Side-chain substitutions in a minibinder against a bacterial DUF6922 protein

The binder covered a patch of a bacterial DUF6922 domain-containing protein where exposed aromatic rings lay among charged side chains. It had 82 residues and initially met this surface mainly through helices 1 and 2. All structures and effects on binding described here were computed, and none was tested in the laboratory.

Target sequence: MAKIPKEWHQYFWEVDPQKVDTQKHAFYVLGRVLEFGDREAVRSARKIYGDRQIKELLLSTYSRGLSNQTIRRWQKVLKLKPEECKKIFSVRSKNPTWNY

Starting binder: QNFTKEELERKKEIFKLILEELAKKLPNVDKIFIAMNGYYLISEFLSDVEDYDEARKYLIENPEVIDKIAEEIRKEQEEQKQ

Here is the predicted structure of the unmutated complex.
């Protein structure tokens, strides 16, 4: 079990951060750090997970929990092609969510 | 980011409330899996909420919201089983 760094515990308030696993819960951890982490947390997460896994997060349904600002930032950082950016947009708008 | 410190603390309280209710409805599902899949649904649901007391009251008066989230989490778990 690969525990998250203690510096990241502040980003996981609804669960026991000591039970969070960097591999088993990869998208949860990565998404939380990319959304709320400071510059050093983001740099460390990028080193641990790699750009391929960040791209996979953006293309997954979990990207719906990320702000538009975070999505746009990582589209630029990863130099994603227009086709890939359209896929991310489609995923974020495709699945029904409640609206009120 | 897009949240003030105060707004984030309010979201934290609502997320904890919702996670506790989801865990009751999903007793055999890993709590972190519930948090992973509930986070994006909760974030979208509460995107314009500025008042924690009103959000809490809304969830109490509309228990089907928790049921809908729980069903989406069950559905997501089944999809990952393939």
């Amino acid at each position: 079990m690969a525990k998250i760094p203690k510096e990241w515990h502040q980003y996981f308030w609804e669960v026991d951060p000591q039970k969070v696993d960097t591999q088993k819960h990869a998208f949860y951890v990565l998404g939380r750090v990319l959304e709320f982490g400071d510059r050093e947390a983001v740099r460390s997460a990028r080193k641990i997970y790699g750009d391929r896994q960040i791209k996979e997060l953006l293309l997954s349904t979990y990207s719906r929990g990320l702000s538009n600002q975070t999505i746009r930032r990582w589209q630029k950082v990863l130099k994603l092609k227009p086709e890939e950016c359209k896929k991310i947009f489609s995923v974020r708008s495709k699945n029904p969510t409640w609206n009120y | 980011q897009n949240f003030t410190k105060e707004e984030l603390e309010r979201k934290k309280e609502i997320f904890k409330l919702i996670l506790e209710e989801l865990a009751k409805k999903l007793p055999n599902v890993d709590k972190i899996f519930i948090a992973m899949n509930g986070y994006y649904l909760i974030s979208e649901f509460l995107s314009d909420v500025e008042d924690y007391d009103e959000a809490r009251k809304y969830l109490i008066e509309n228990p089907e919201v928790i049921d809908k989230i729980a069903e989406e989490i069950r559905k997501e778990q089944e999809e990952q089983k393939q």

Each variant was made from, and compared with, the best design up to that point, called the working design. Residues belong to the binder unless identified as the target's.

1. The L19Y/F45Y/K68S variant was set against the working design, and its predicted binding was essentially indistinguishable. In helix 1, Y19 lay against target E14 as leucine had. In helix 2, Y45 only grazed target W98, where phenylalanine had packed. Position 68 made no lasting contact in either form. The binder shifted, gaining contacts near target F36 but losing the hydrogen bond from Q80 to target Y62. The substitutions were not kept.

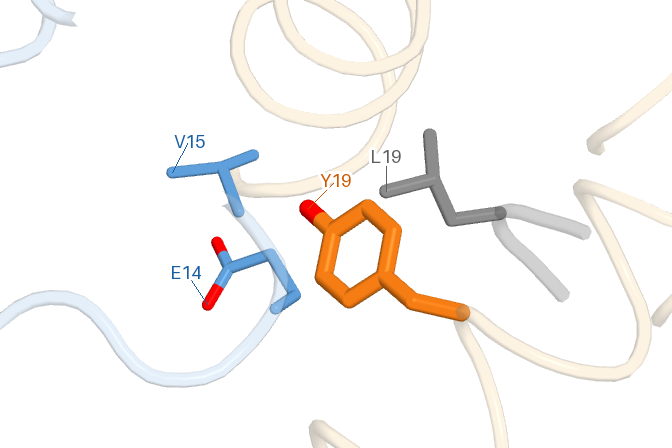
L19Y beside target E14 and V15, with the old side chain gray, the new one orange and target residues blue. The close-ups each come from a single predicted structure, whose polar contacts are dashed; the text counts only contacts that most of the models share.

2. Relative to the working design, Y40A/F45L/I69K did not appreciably alter the predicted association. A40 still reached target R64, suggesting that a ring was dispensable there. L45 lost target W98, and position 69 in helix 4 stayed clear of the target. The binder shifted, bringing F15 against target E14. The starting sequence remained the working design.

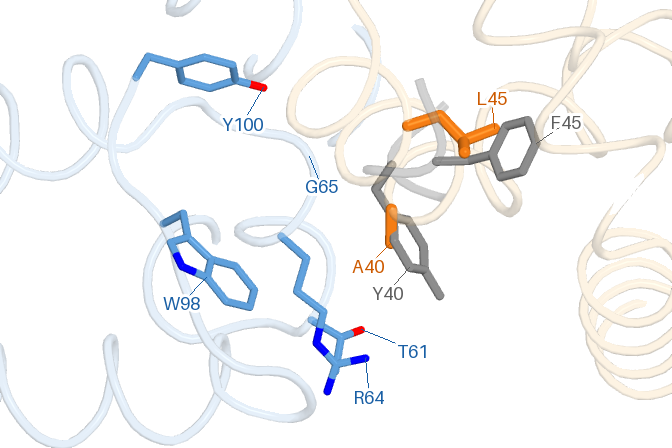
Y40A and F45L with target R64, G65 and W98.

3. The F15H/Y52A/Q80E variant was predicted to perform better than the working design. F15 in helix 1 had only brushed target W13, whereas histidine, with its polar ring, both packed against it and formed a hydrogen bond. Position 52 made no contact, and E80 gave up the bond to target Y62. In the shifted pose, N2 bonded to target T70 and the backbone of target E35. H15 was a plausible contributor, but was not tested alone. All three substitutions were carried forward.

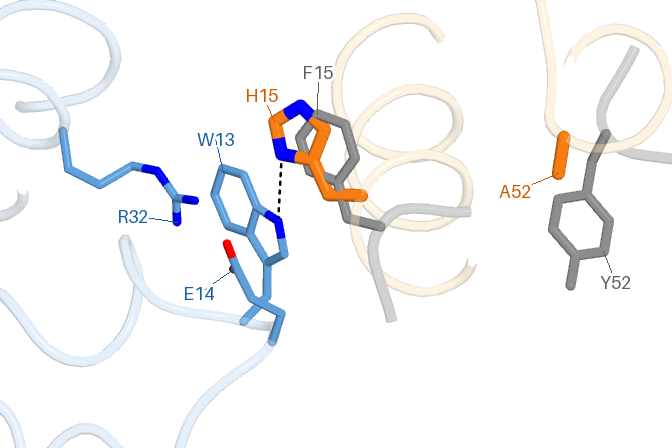
F15H and Y52A, with target W13, E14 and R32.

4. Against the working design, the K16I/L19F/E44A variant won on predicted affinity. I16 kept lysine's contact with target W13, and F19 kept leucine's with target E14. A44 removed a glutamate that by then only skimmed target N95 and W98. A more hydrophobic helix 1 may have covered the target loop better, but the contacts did not explain the gain: the hydrogen bonds from H15 to target W13 and from N37 to target Y62 disappeared. This became the working design.

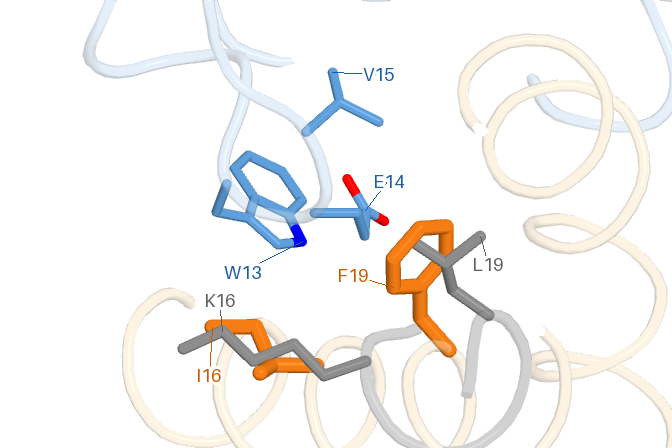
L19F and K16I beside target W13, E14 and V15.

5. Computed affinity following M36P turned out lower. Methionine had rested on target Y28, and proline touched both that ring and target Y62. However, proline lacks a backbone amide hydrogen and can distort a helix, so strain in helix 2 may have outweighed the added contact. M36 was retained.

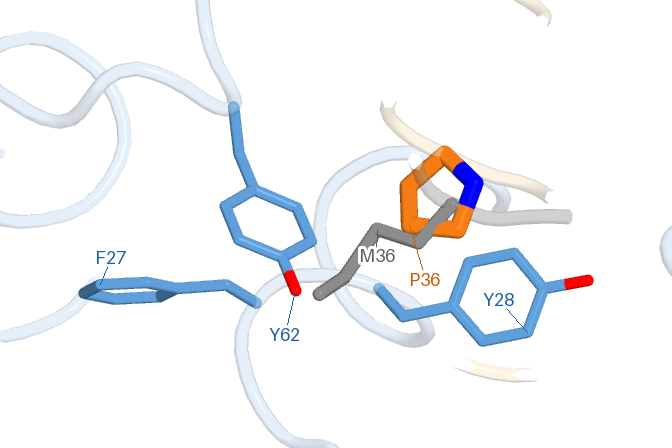
M36P among target F27, Y28 and Y62.

6. When the I16F/F45L/E72D variant was compared with the working design, its modeled binding was inferior. F16 only grazed target W13, against which isoleucine had packed. L45 moved from target Y100 to target W98, and D72 in helix 4 gained contact with target T97 and a hydrogen bond to target Y100. A poorer fit at position 16 was one possible cause. The variant was dropped.

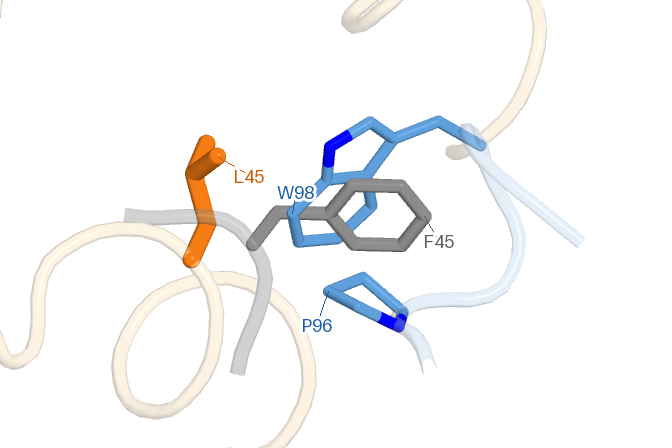
F45L near target P96 and W98, with the old binder laid onto the new pose.

7. F3Y left the predicted association much as it was. In the N-terminal loop, tyrosine preserved the contact with target F36 and added packing and a hydrogen bond with target E35. Such a bond, if exposed, may merely have replaced bonds to water. F3 stayed.

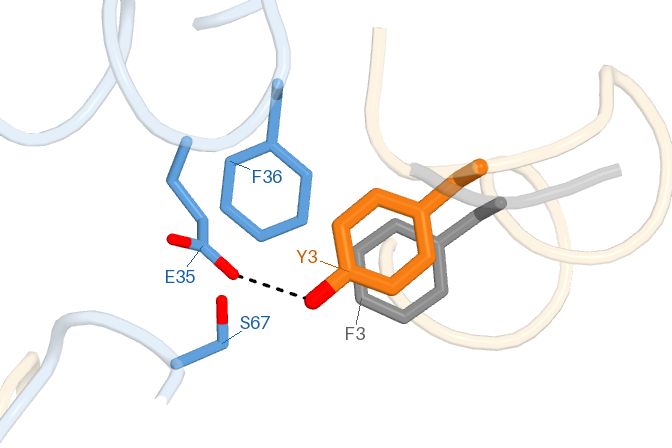
F3Y with target E35, F36 and S67.

8. The L8F/A44T/E72D variant was expected to perform worse than the working design. L8 in helix 1 had touched target F36, and phenylalanine also reached target Y11 and W13. T44 brushed target R64, and D72 again met target T97. These extra contacts did not account for the decline. Threonine and aspartate favor helices less than the residues they replaced, which may have mattered. None was kept.

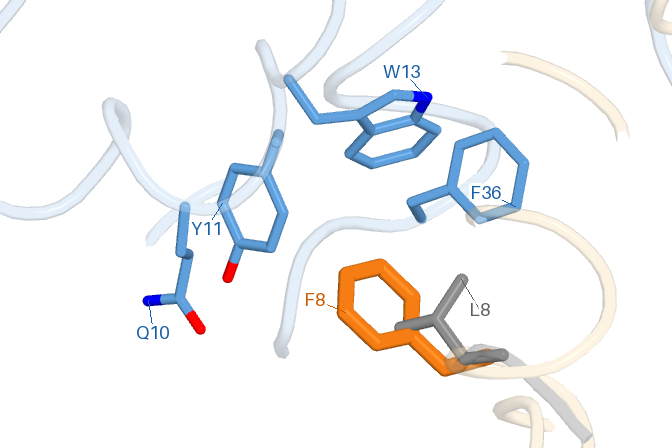
L8F among target Y11, W13 and F36.

9. The Q1Y/K12L/I32F variant lost heavily on predicted affinity, and no reliable bound arrangement emerged. Previously, Q1 had skimmed target F36 and G37, K12 had lain on target W13, and I32 in helix 2 had nestled among target V15, K19, V20, H25 and Y28. A rigid ring might have crowded that pocket, but the other substitutions could equally have been responsible. All were discarded.

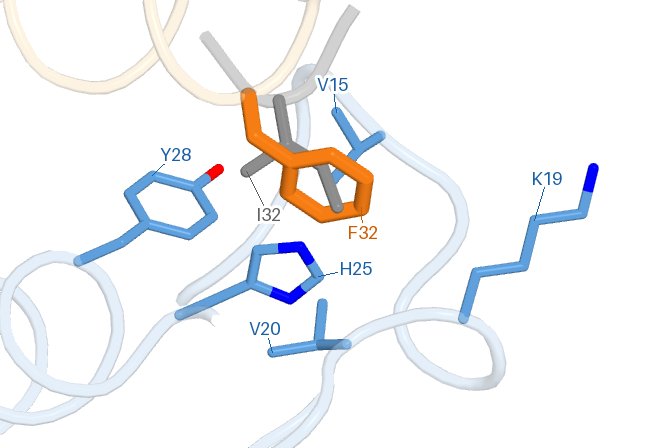
I32F with target V15, K19, V20, H25 and Y28.

10. Predicted affinity after A35Y was far lower. Alanine in helix 2 had fitted against target E14 and Y28. Tyrosine kept both, reached target V15 and formed a hydrogen bond to the backbone of target E14. Because this substitution was made alone, the loss suggested that the helix approached too closely here for a bulky ring, whatever contacts it added. A35 was retained.

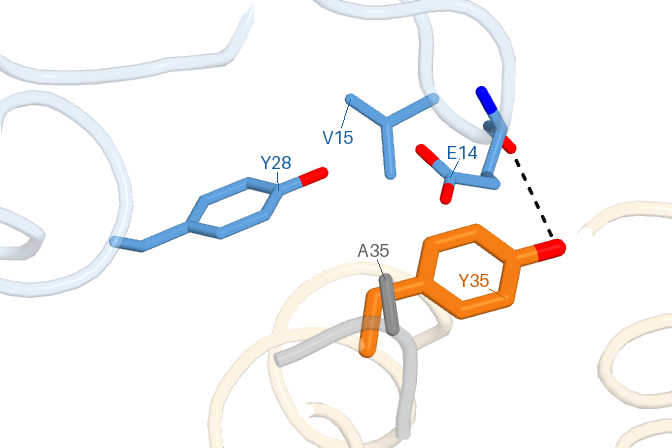
A35Y beside target E14, V15 and Y28.

11. Set against the working design, the K31W/I32L/M36F variant showed comparable modeled binding. K31 had only brushed target V15, whereas tryptophan lay against target E14 and bonded to its backbone. L32 retained only target V15, while F36 kept target Y28 and took over target V20 and H25, formerly covered by I32. The binder shifted, and gains and losses along helix 2 apparently balanced. The working design stood.

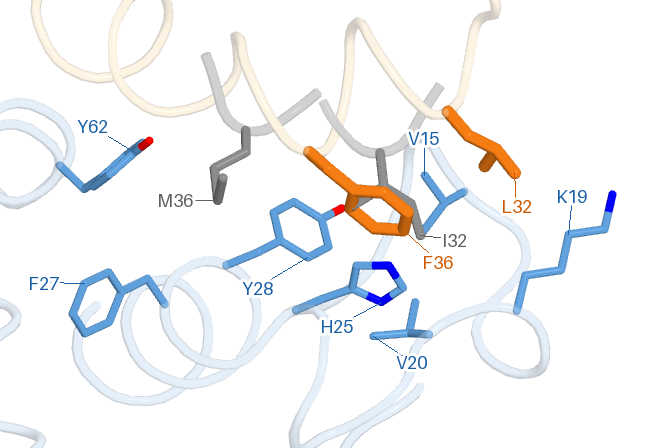
M36F and I32L with target V15, V20, H25 and Y28.

12. Relative to the working design, Y39D strengthened the predicted association. Tyrosine in helix 2 had rested on target G65, and aspartate instead formed a salt bridge with target R32. One turn along, S43 settled against target G65 and bonded to the backbone of target L66. These gains seemingly outweighed the approach of D39 to the like charge of target E14. Y39D was carried forward.

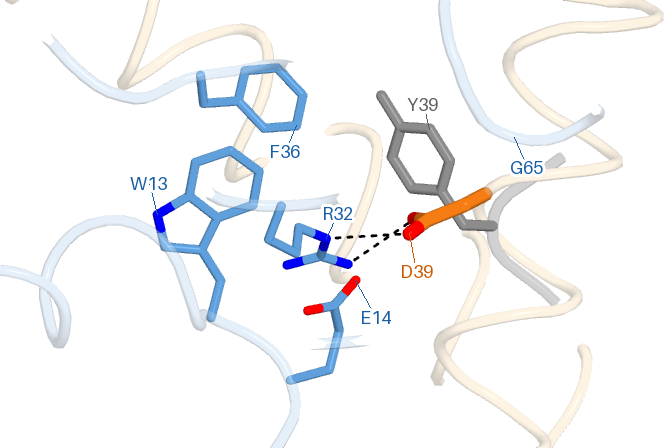
Y39D with target E14, R32 and G65.

13. The K11M variant was predicted to perform far worse than the working design. Both side chains reached from helix 1 to target F36, although S43 lost its bond to target L66. The contacts hardly explained so large a decline. Lysine's positive charge may have suited the target's F36 ring or its acidic neighbors. K11 was retained.

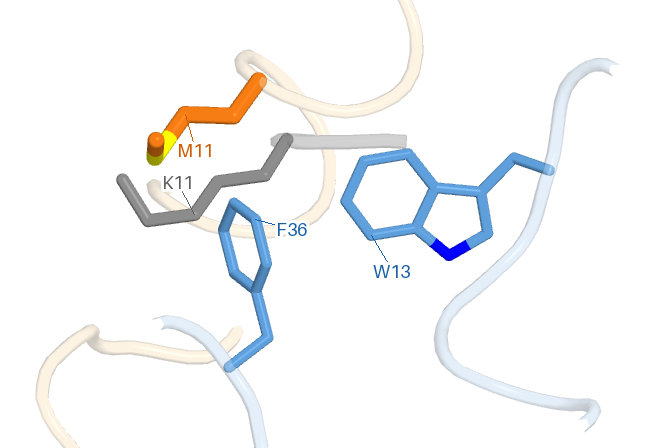
K11M beside target W13 and F36.

14. The Y40G/S43M/F45L variant lost on computed affinity. G40 kept only a glancing contact with target R64, and L45 likewise with target W98. M43 still touched target G65 but lacked serine's hydrogen bonds to the backbone of target R64 and L66. Losing those bonds and placing a flexible glycine in helix 2 were both plausible costs. The variant was set aside.

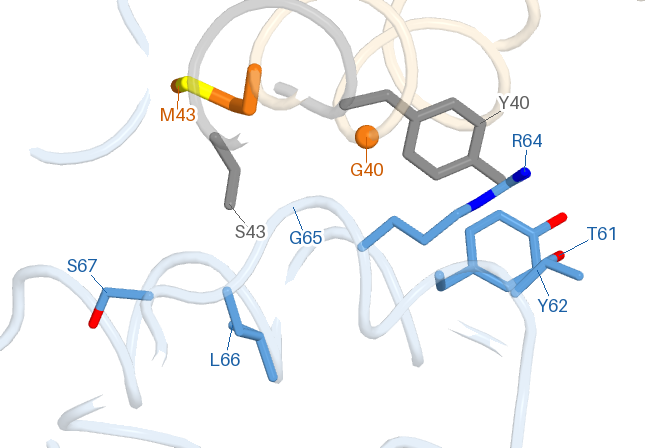
S43M and Y40G near target R64, G65 and L66.

15. Modeled affinity following M36A/I69K/I73L turned out much lower. Methionine had spanned target F27, Y28 and Y62, whereas alanine reached only target Y28. K69 lost the contact that isoleucine now made with target W98, and position 73 remained off the interface. I69K had been tolerated in variant 2, but I69 had then made no contact, so either loss of hydrophobic packing might have counted here. None was adopted.

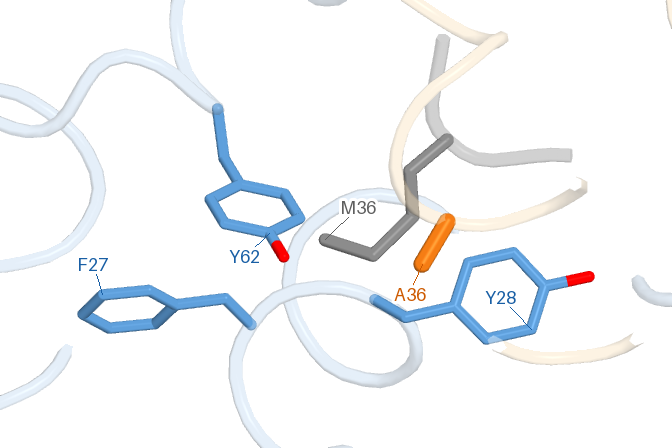
M36A with target F27, Y28 and Y62.

16. The N2H/K12V/V65S variant was compared with the working design, and its predicted binding was poorer. H2 lost a faint contact with target Q69, V12 still met target W13, and S65 in helix 4 no longer touched target W98. Uncovering that ring may have been costly, as may removing lysine from beside target W13, which variant 9 had also done. The working design was unchanged.

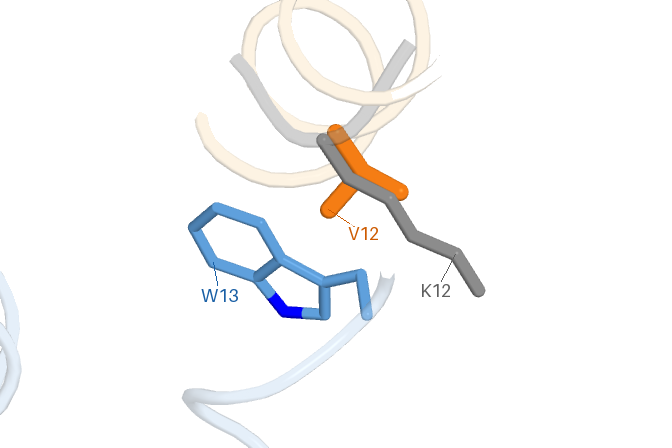
K12V beside target W13.

17. N2H/F3M/F45V greatly weakened the predicted association. H2 again made no lasting contact, M3 still lay against target F36, and V45 lost target W98. Valine was probably too short to reach that ring, but leucine had lost the same contact in variant 2 without evident cost, so position 45 could not be singled out. These substitutions were rejected.

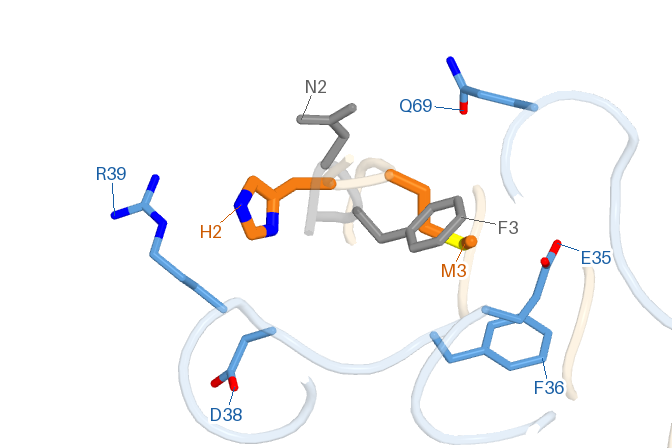
F3M and N2H near target E35, F36 and Q69.

The best design overall was variant 12, carrying F15H, K16I, L19F, Y39D, E44A, Y52A and Q80E. Its interface was modeled with confidence, and it was predicted to bind far better than the starting design.

Final binder: QNFTKEELERKKEIHILIFEELAKKLPNVDKIFIAMNGDYLISAFLSDVEDADEARKYLIENPEVIDKIAEEIRKEQEEEKQ

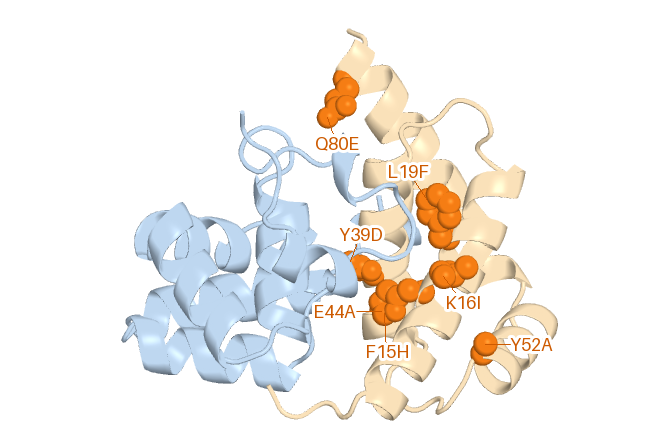
The final complex, with the target pale blue, the binder pale orange and side chains that differ from the start as orange spheres.

The predictions favored a binder that covered the target's exposed rings with closely fitting side chains. F3, L8, K11 and H15 surrounded target F36, while K12, H15 and I16 covered target W13 and F19 lay against target E14. Hydrophobic I32 and M36 occupied the surface around target Y28, and F45, V65, K68 and I69 met target W98. Single substitutions gave the clearest preferences: lysine at 11, a small residue at 35, and aspartate at 39 facing target R32. Nearby, serine at 43 suited the target's exposed backbone.

The predictions disfavored methionine at 11, a bulky ring at 35 and proline at 36. With less certainty, since the substitutions came in groups, they also argued against phenylalanine at 32, alanine at 36, replacing K12 or S43, and stripping hydrophobic cover from target W98. Added contacts alone were a poor guide to predicted affinity.